User: NrdR, a bacterial transcriptional repressor, offers a binder an awkward surface. Oily patches on its helices need to be covered, yet arginines, lysines and glutamates crowd around them. A binder has to bury grease without leaving charges unanswered. Here are the sequences I want to discuss.

Target, transcriptional repressor NrdR (possibly one domain of it): MLCPYCRNAETRVVDKRDSADEPVSRRRRECTRCSKRFTTYERLEDLPIKVVKKDGSLQDYDRDKIKRGIRIASQKRLADENINSMVDDIEMKILNRKSTKVAASDIGRMVLTRLKSSDKIAYMRFASVFLDFSGIEEFKEELEKIK
Starting binder, an 89-residue minibinder: RRRRRERRRRALKELFQDLIKIFIEYIDSDDEFDEFIEVFEAALKVLEDDDDDDDKYKSAIKKMIQFFSKFDSEEAKEVVKKLKKALNQ

Predicted starting complex, target first:
Amino acid sequence: MLCPYCRNAETRVVDKRDSADEPVSRRRRECTRCSKRFTTYERLEDLPIKVVKKDGSLQDYDRDKIKRGIRIASQKRLADENINSMVDDIEMKILNRKSTKVAASDIGRMVLTRLKSSDKIAYMRFASVFLDFSGIEEFKEELEKIK
Amino acid sequence: RRRRRERRRRALKELFQDLIKIFIEYIDSDDEFDEFIEVFEAALKVLEDDDDDDDKYKSAIKKMIQFFSKFDSEEAKEVVKKLKKALNQ
Repeated sequence: MLCPYCRNAETRVVDKRDSADEPVSRRRRECTRCSKRFTTYERLEDLPIKVVKKDGSLQDYDRDKIKRGIRIASQKRLADENINSMVDDIEMKILNRKSTKVAASDIGRMVLTRLKSSDKIAYMRFASVFLDFSGIEEFKEELEKIK
Repeated sequence: RRRRRERRRRALKELFQDLIKIFIEYIDSDDEFDEFIEVFEAALKVLEDDDDDDDKYKSAIKKMIQFFSKFDSEEAKEVVKKLKKALNQ
């Protein structure tokens, strides 16, 4: 890997910090020419996941889209760490499926399942938007699930 | 009697989307949520009751007005106006 300071081709890993809970490798590197140190992160370039939309079209999986949806539903009630952990759990569940194609509706249900055990207000807010309630009875049905 | 019951049911159903909009945007504490659920369940009882109970209908509408009057938003003010109109029906 090129040194970002002097463009020397040789840099060496001097420290490695991996978490069993995170799909990211953190590496501390030192340039063999200028001796400056910098940190690099290794992650998959793209998760091998395709999302099937309601109209049948395929879209690449977007982690940030799911995070934004959860953050909007939870507002100030859930910390970013809790949201990141929730999304990591969802990604792991998708990657353990037989197919890397997953319906957008299935992802929404995975989010609802995790919100149900985390925060009932965030659950109801997400469900109200995701299920597109057309009537008072649909809200009642979801409310019974969190009692 | 039947005509009044149908009008009242339609008014409550038409207000539902406005109620959910207020929930989505403004209800963020456990106390507000519990109070919203109380108001929501009062409205459900009116819709589920085939009896045209005037006192039950008016009581539910008054609870909604009291709750949504706490919010200083254009959406909440519009809901309160619709509820006051429904109270006179």

How does the starting design meet that surface?

Model: Mostly with its first two helices and the loop between them. Binder Phe16, Ile20 and Phe23 on helix 1, and Phe33, Phe36, Ile37 and Phe40 on helix 2, cover an oily strip that includes target Ile121, Met124, Ile136, Phe139 and Leu143. Around it, binder acids pair with target bases: Asp30 with Arg77, Asp34 with Lys120, Glu41 with Lys147, and Glu48 with Lys140. Structures and outcomes alike are computed, not measured: each verdict rests on how a structure prediction model scored the interface.

User: Take Phe16→Leu + Asp28→Asn. Phe16, on helix 1, packs on target Gly135, Ile136 and Phe139. Asp28, in the loop, packs on target Arg77, hydrogen-bonds to it through its backbone, and forms a salt bridge with target Arg125. What happens?

Model: Predicted affinity increases, so both mutations are carried forward and this becomes the reference. Leu16 touches only target Ile136, but binder Lys13 and Gln17 now pack there too. Asn28 loses the salt bridge, keeps its backbone bond to Arg77, and adds a side-chain hydrogen bond to the backbone of target Gln75. A neutral amide may suit this loop better than a charge, though the pair was changed together and neither mutation can claim the gain.

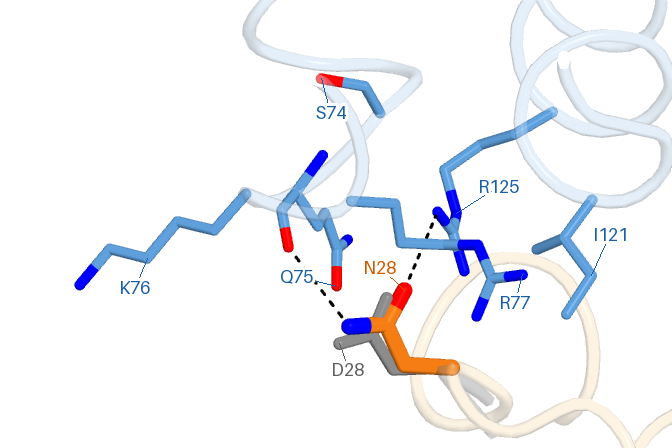
Asp28→Asn beside target Gln75, Arg77 and Arg125, with the old side chain in gray, the new one in orange and the target's residues in blue. Each close-up shows one of several predicted models, with close polar atoms joined by dashes; only those that persist from model to model count as bonds in the text.

User: Now Asn28→Asp + Phe33→Lys. The first restores the original loop residue, giving up the side-chain bond to Gln75. Phe33, on helix 2, packs on target Lys120, Ile121, Met124 and Ile146. How does that fare?

Model: It is inferior by the score, and the reference stays. Asp28 now forms a salt bridge with target Arg77, while binder Asp30 loses its own to the same arginine. Lys33 keeps only Lys120 and Ile121. A likely problem is a positive charge placed in an oily spot that already has a target lysine beside it, but the loop mutation may share the blame.

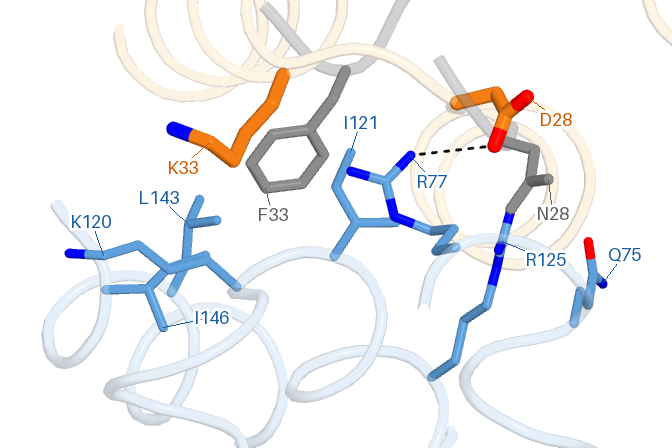
Asn28→Asp and Phe33→Lys, with target Gln75, Arg77, Lys120, Ile121 and Ile146 among the residues drawn.

User: What about Ile24→Leu + Glu41→Tyr? Ile24, on helix 1, packs on target Ser128 and bonds to target Arg125 through its backbone. Glu41, on helix 2, has a salt bridge with target Lys147 but sits close to target Glu144, a like charge.

Model: The prediction is essentially level, so the reference is kept. Leu24 holds the backbone bond and packs on both Arg125 and Ser128. Tyr41 loses the salt bridge but packs on target Leu143 and hydrogen-bonds to Glu144. Leucine is as oily as isoleucine and much the same size, and the tyrosine's new contacts may offset the lost charge pair.

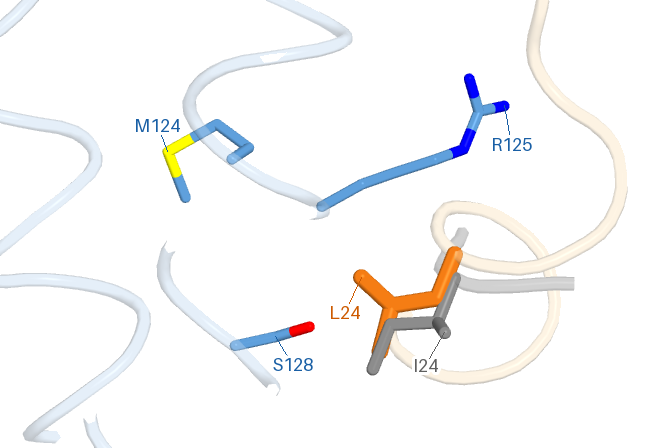
Ile24→Leu near target Met124, Arg125 and Ser128.

User: Then Ile27→Trp + Phe33→Val. Ile27, in the loop, contributes a backbone hydrogen bond to target Arg125. Phe33 has the oily contacts you described.

Model: This trial is predicted to bind far more weakly than the reference, which stands. The model cannot place either new side chain with confidence, so there are no dependable contacts to read. Size may be the trouble, with tryptophan much bulkier than isoleucine and valine much smaller than phenylalanine, but the two effects cannot be separated.

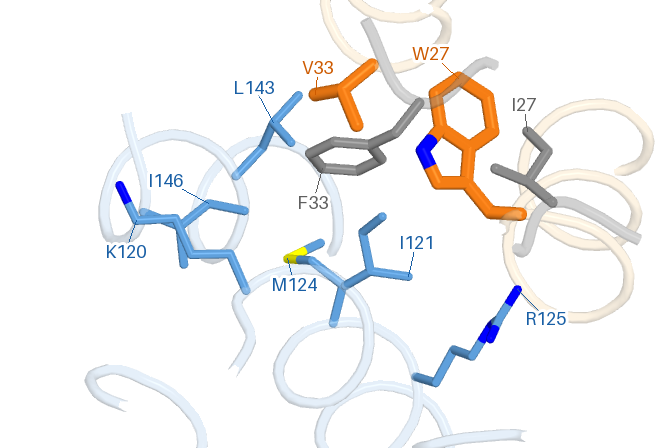
Ile27→Trp and Phe33→Val, with target Lys120, Ile121, Met124, Arg125 and Ile146 among the residues drawn.

User: Consider Ile24→Glu + Phe40→Met. Ile24 lies against target Ser128, with its backbone bonded to Arg125. Phe40, on helix 2, packs on target Phe139 and Leu143.

Model: Predicted affinity decreases sharply, and the reference is unchanged. Glu24 retains the backbone bond and even gains a hydrogen bond to Ser128. Met40 packs on target Ile136 and Phe139 but leaves Leu143, and binder Lys13 and Gln17 let go of Ile136. Perhaps the methionine, lacking an aromatic ring, covers the oily strip less well; the charge brought in at position 24 could matter as well.

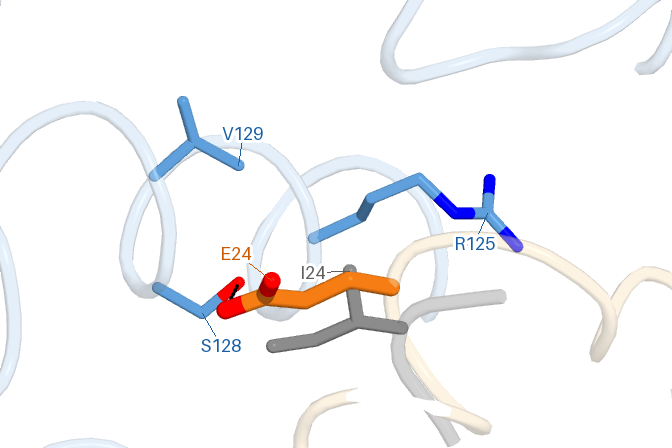
Ile24→Glu near target Arg125, Ser128 and Val129.

User: How about Leu16→Phe + Phe33→Tyr? Leu16 packs on target Ile136, and this mutation brings back the starting phenylalanine. Phe33 packs on target Lys120, Ile121, Met124 and Ile146.

Model: By the score it is inferior, so neither mutation is kept. Phe16 recovers Gly135 and Phe139 alongside Ile136, but Lys13 and Gln17 lose their hold on Ile136. Tyr33 keeps Lys120 and Ile121 and loses Met124 and Ile146. The added hydroxyl may sit poorly in such oily surroundings, though the change at position 16 is tangled up in the result.

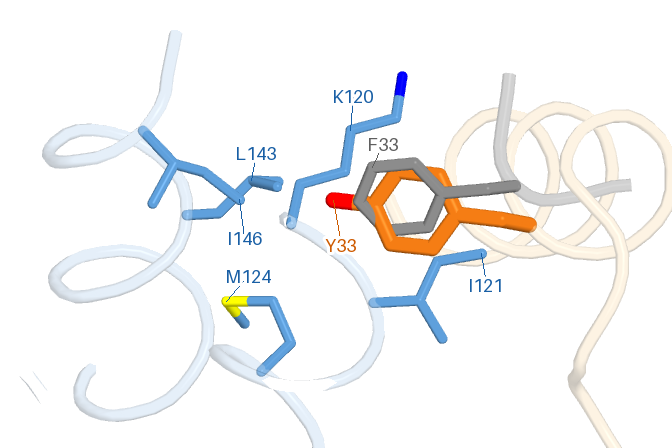
Phe33→Tyr among target Lys120, Ile121, Met124, Leu143 and Ile146.

User: And Glu25→Lys + Asp30→Tyr? Glu25, on helix 1, only grazes target Gln75. Asp30, at the start of helix 2, forms a salt bridge with target Arg77.

Model: It is predicted to bind more weakly, and the reference remains. Lys25 gains a backbone hydrogen bond to Gln75. Tyr30 bonds to target Asp119 and packs on Ile121, but it has no charge with which to answer Arg77. Losing that salt bridge probably costs more than the new contacts return, if position 30 is what drives the drop.

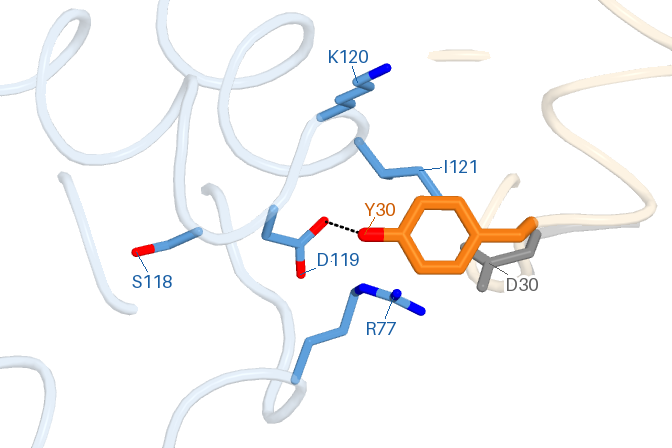
Asp30→Tyr near target Arg77, Asp119, Lys120 and Ile121.

User: Suppose it is Phe23→Met + Leu44→Val. Phe23, on helix 1, packs on target Met124 and Phe139. Leu44, on helix 2, packs on target Lys140.

Model: The new version is superior by the score; both mutations carry forward in a new reference. Met23 keeps its two partners and adds target Ile121. Val44 still packs on Lys140, and binder Phe40 now reaches that lysine too. The slimmer, still oily methionine may fit better between its neighbors, but Leu44→Val could equally be contributing.

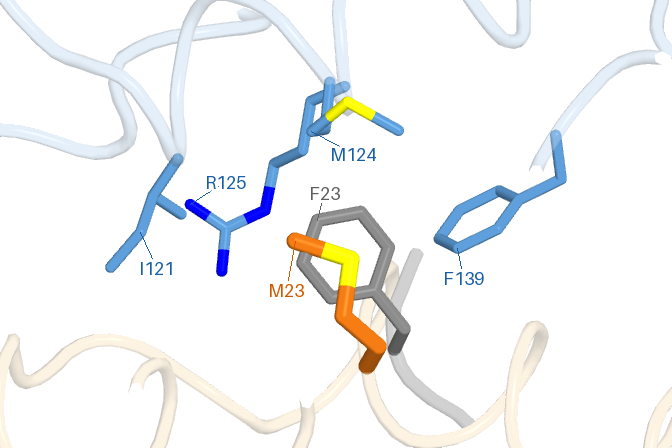
Phe23→Met beside target Ile121, Met124, Arg125 and Phe139.

User: Try Glu41→Tyr + Lys62→Arg on that. Glu41 pairs with target Lys147 while sitting near the like-charged Glu144. Lys62, on helix 3, has no steady target contact.

Model: No real difference is predicted, and the reference holds. Tyr41 packs on target Lys140, Leu143, Glu144 and Lys147 and hydrogen-bonds to Glu144, while Arg62 stays clear of the target. As with the earlier tyrosine here, broad aromatic contact seems to make up for the missing salt bridge without improving on it.

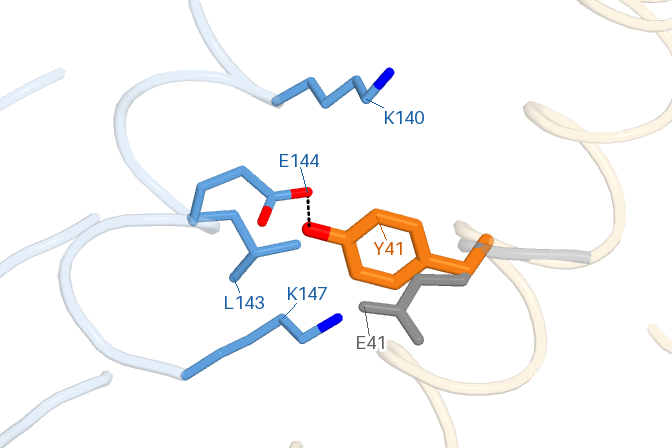
Glu41→Tyr among target Lys140, Leu143, Glu144 and Lys147.

User: What of Asn28→Glu + Asp30→Gly? Asn28 bonds to the backbone of Gln75, to Arg125, and through its own backbone to Arg77, all on the target. Asp30 has its salt bridge with Arg77.

Model: Predicted affinity falls a long way, so the reference does not move. Glu28 makes only slight contact with Gln75, Arg77 and Ile121, and Gly30 little more than grazes Ile121. Glycine has no side chain to pair with Arg77, and the longer, charged glutamate does not replace asparagine's bonds. Both losses plausibly count.

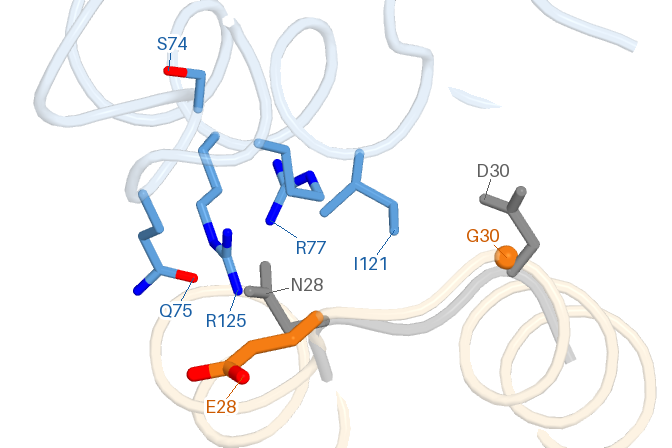
Asn28→Glu and Asp30→Gly, with target Ser74, Gln75, Arg77, Ile121 and Arg125.

User: Phe40→Tyr + Glu41→His changes two neighbors on helix 2. Phe40 packs on target Ile136, Phe139, Lys140 and Leu143; Glu41 has the salt bridge with Lys147.

Model: The pair is far inferior by the score, and the reference survives. Tyr40 keeps Phe139 and Leu143 but drops Ile136 and Lys140. His41 has only a faint touch on Leu143, and binder Met23 loses Ile121. The extra polarity at position 40 may disturb an oily contact, while the histidine recovers little for the salt bridge it gives up.

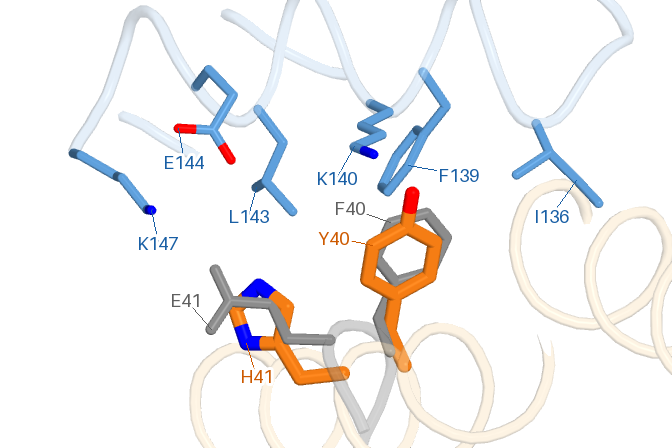
Phe40→Tyr and Glu41→His near target Ile136, Phe139, Lys140, Leu143, Glu144 and Lys147.

User: Now Met23→Phe + Glu41→Met. Met23 packs on target Ile121, Met124 and Phe139, and the mutation returns it to the starting residue. Glu41 again stands to lose its pairing with Lys147.

Model: This one is predicted to bind more weakly, leaving the reference in place. Phe23 touches the same three target residues, so its contacts explain nothing by themselves. Met41 packs on Lys140 but cannot form a salt bridge, and binder Ile20 loses Ile136. The missing charge pair is a reasonable suspect, not a proven one.

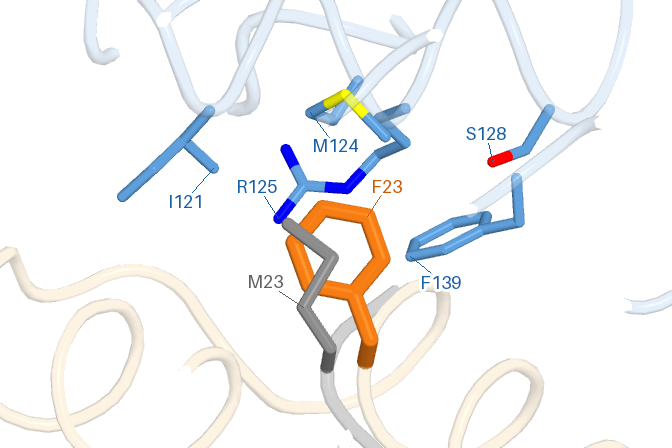
Met23→Phe near target Ile121, Met124, Arg125, Ser128 and Phe139.

User: Ile22→Phe + Ala42→Ile is different in kind. Ile22 is on helix 1 and Ala42 on helix 2, and neither has a steady target contact.

Model: Predicted affinity increases, and both mutations join the reference. Yet Phe22 and Ile42 do not touch the target steadily either, so the interface contacts offer no explanation. Both new side chains are larger and oily, and they may help the binder pack against itself, but that is only a guess.

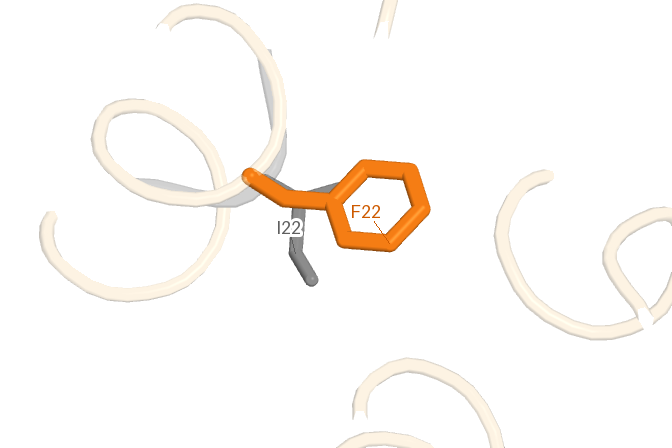
Ile22→Phe on the binder, with no target residue close enough to be drawn.

User: How does Ile27→Val + Ile37→Val compare? Ile27 supplies the loop's backbone bond to target Arg125. Ile37, on helix 2, packs on target Leu143 and Lys147.

Model: The two designs come out about even, so the reference is retained. Val27 keeps the backbone bond. Val37 still packs on Leu143 but loses Lys147, while binder Phe33 picks up Lys120. Valine is only slightly smaller than isoleucine and just as oily in character, which fits so small an effect.

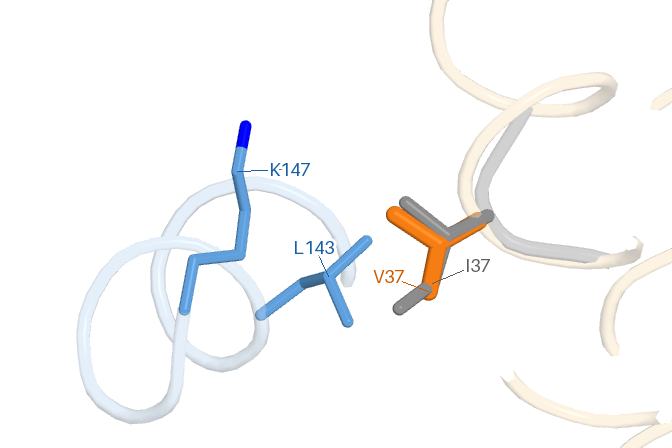
Ile37→Val beside target Leu143 and Lys147.

User: And Ile20→Leu + Phe33→Arg? Ile20, on helix 1, packs on target Ile136 and Phe139. Phe33 currently packs on target Ile121, Met124 and Ile146.

Model: A much weaker binder is predicted, and the reference stays put. Neither new side chain gets a trustworthy placement, so the contacts cannot settle the cause. Arginine would bring a positive charge into an oily site near target Lys120, which is the likelier difficulty, since leucine resembles isoleucine closely.

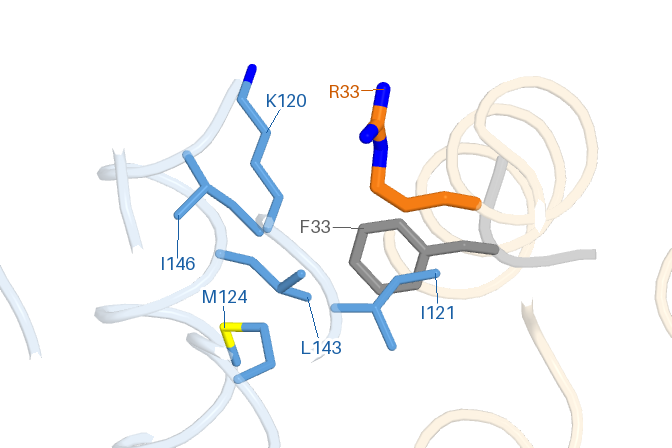
Phe33→Arg near target Lys120, Ile121, Met124, Leu143 and Ile146.

User: Ile20→Phe + Phe33→Leu keeps both positions oily. The old residues have the contacts just described. Does that work?

Model: By the score it is far inferior, and the reference is untouched. Phe20 packs on target Phe133 and Phe139 but loses Ile136. Leu33 packs on Lys120 and Ile121, giving up Met124 and Ile146. Binder Asn28 also loses its side-chain bonds to Gln75 and Arg125, and Lys13 leaves Ile136. Oiliness alone seems not to be enough; size and shape probably matter too, at one position or both.

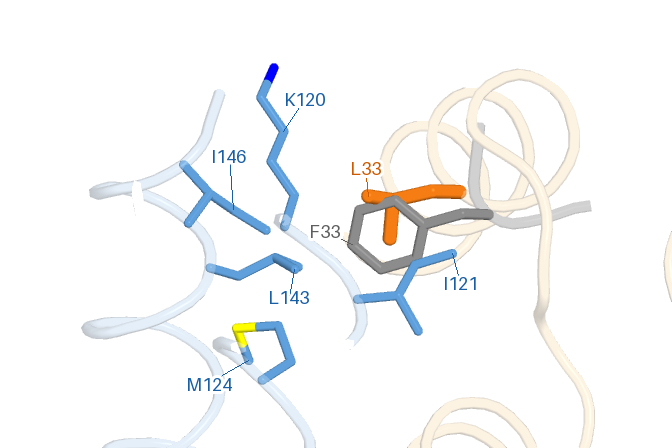
Phe33→Leu among target Lys120, Ile121, Met124, Leu143 and Ile146.

User: Finally for this region, Ser29→Arg + Phe40→Gln. Ser29, in the loop, only brushes target Arg77 and Ile121. Phe40 packs on target Ile136, Phe139, Lys140 and Leu143.

Model: Predicted affinity drops heavily, and the reference is not replaced. Arg29 brushes the same two residues as before. Gln40 is left with a slight touch on Leu143, while Lys13 loses Ile136 and Met23 loses Ile121 and Met124. A polar side chain in place of an aromatic one is the likely weakness, though Arg29 was changed alongside it.

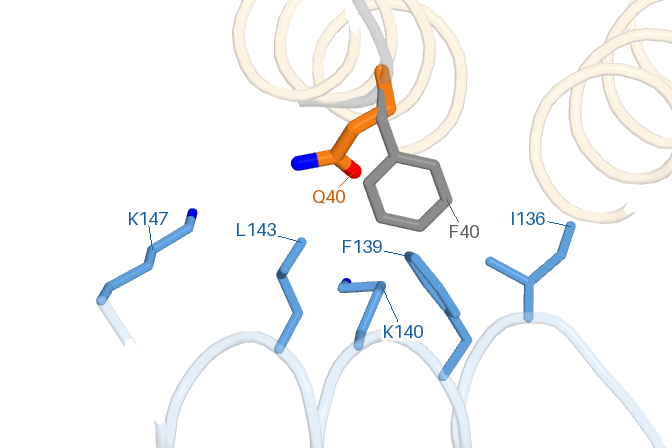
Phe40→Gln near target Ile136, Phe139, Lys140, Leu143 and Lys147.

User: Which sequence does all this leave us with?

Model: The reference from the Ile22→Phe + Ala42→Ile trial is the overall best. It combines Phe16→Leu, Asp28→Asn, Phe23→Met, Leu44→Val, Ile22→Phe and Ala42→Ile, and it is predicted to bind far more tightly than the starting design. Whether it truly binds remains unknown.

Final binder: RRRRRERRRRALKELLQDLIKFMIEYINSDDEFDEFIEVFEIAVKVLEDDDDDDDKYKSAIKKMIQFFSKFDSEEAKEVVKKLKKALNQ

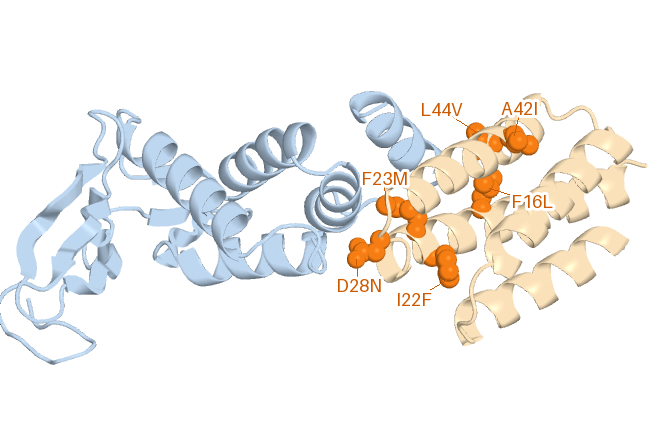
The whole final complex, with the target in pale blue, the binder in pale orange and the side chains that differ from the start as orange spheres.

User: So what does this target want from a binder?

Model: The predictions favor an oily core with selected polar contacts at its edge. Phenylalanine at positions 33 and 40 looks most important: every replacement tried at either scores worse, including tyrosine at both, leucine, valine, lysine and arginine at 33, and methionine and glutamine at 40. Each came with a second mutation, so the pattern is stronger than any single trial.

Positions 16, 20 and 23 also call for oily side chains, with leucine, isoleucine and methionine in the best design, though the partners changed alongside them leave the exact preference open. Position 24 accepts isoleucine or leucine, and 37 accepts isoleucine or valine; glutamate at 24 appears only in a much weaker pair. At 27, valine does as well as isoleucine, while tryptophan belongs to a failed pair.

At the edge, the predictions favor asparagine at 28, bonding to target Gln75 and Arg125, and aspartate at 30, pairing with Arg77. At 41, glutamate pairs with Lys147 and tyrosine serves about equally well, whereas histidine and methionine occur only in weaker designs. What to avoid, then, is charge or added polarity at 33 and 40, and the loss of the acid facing Arg77. And the gain from positions 22 and 42 is a reminder that residues away from the interface can matter, even when the contacts do not show why.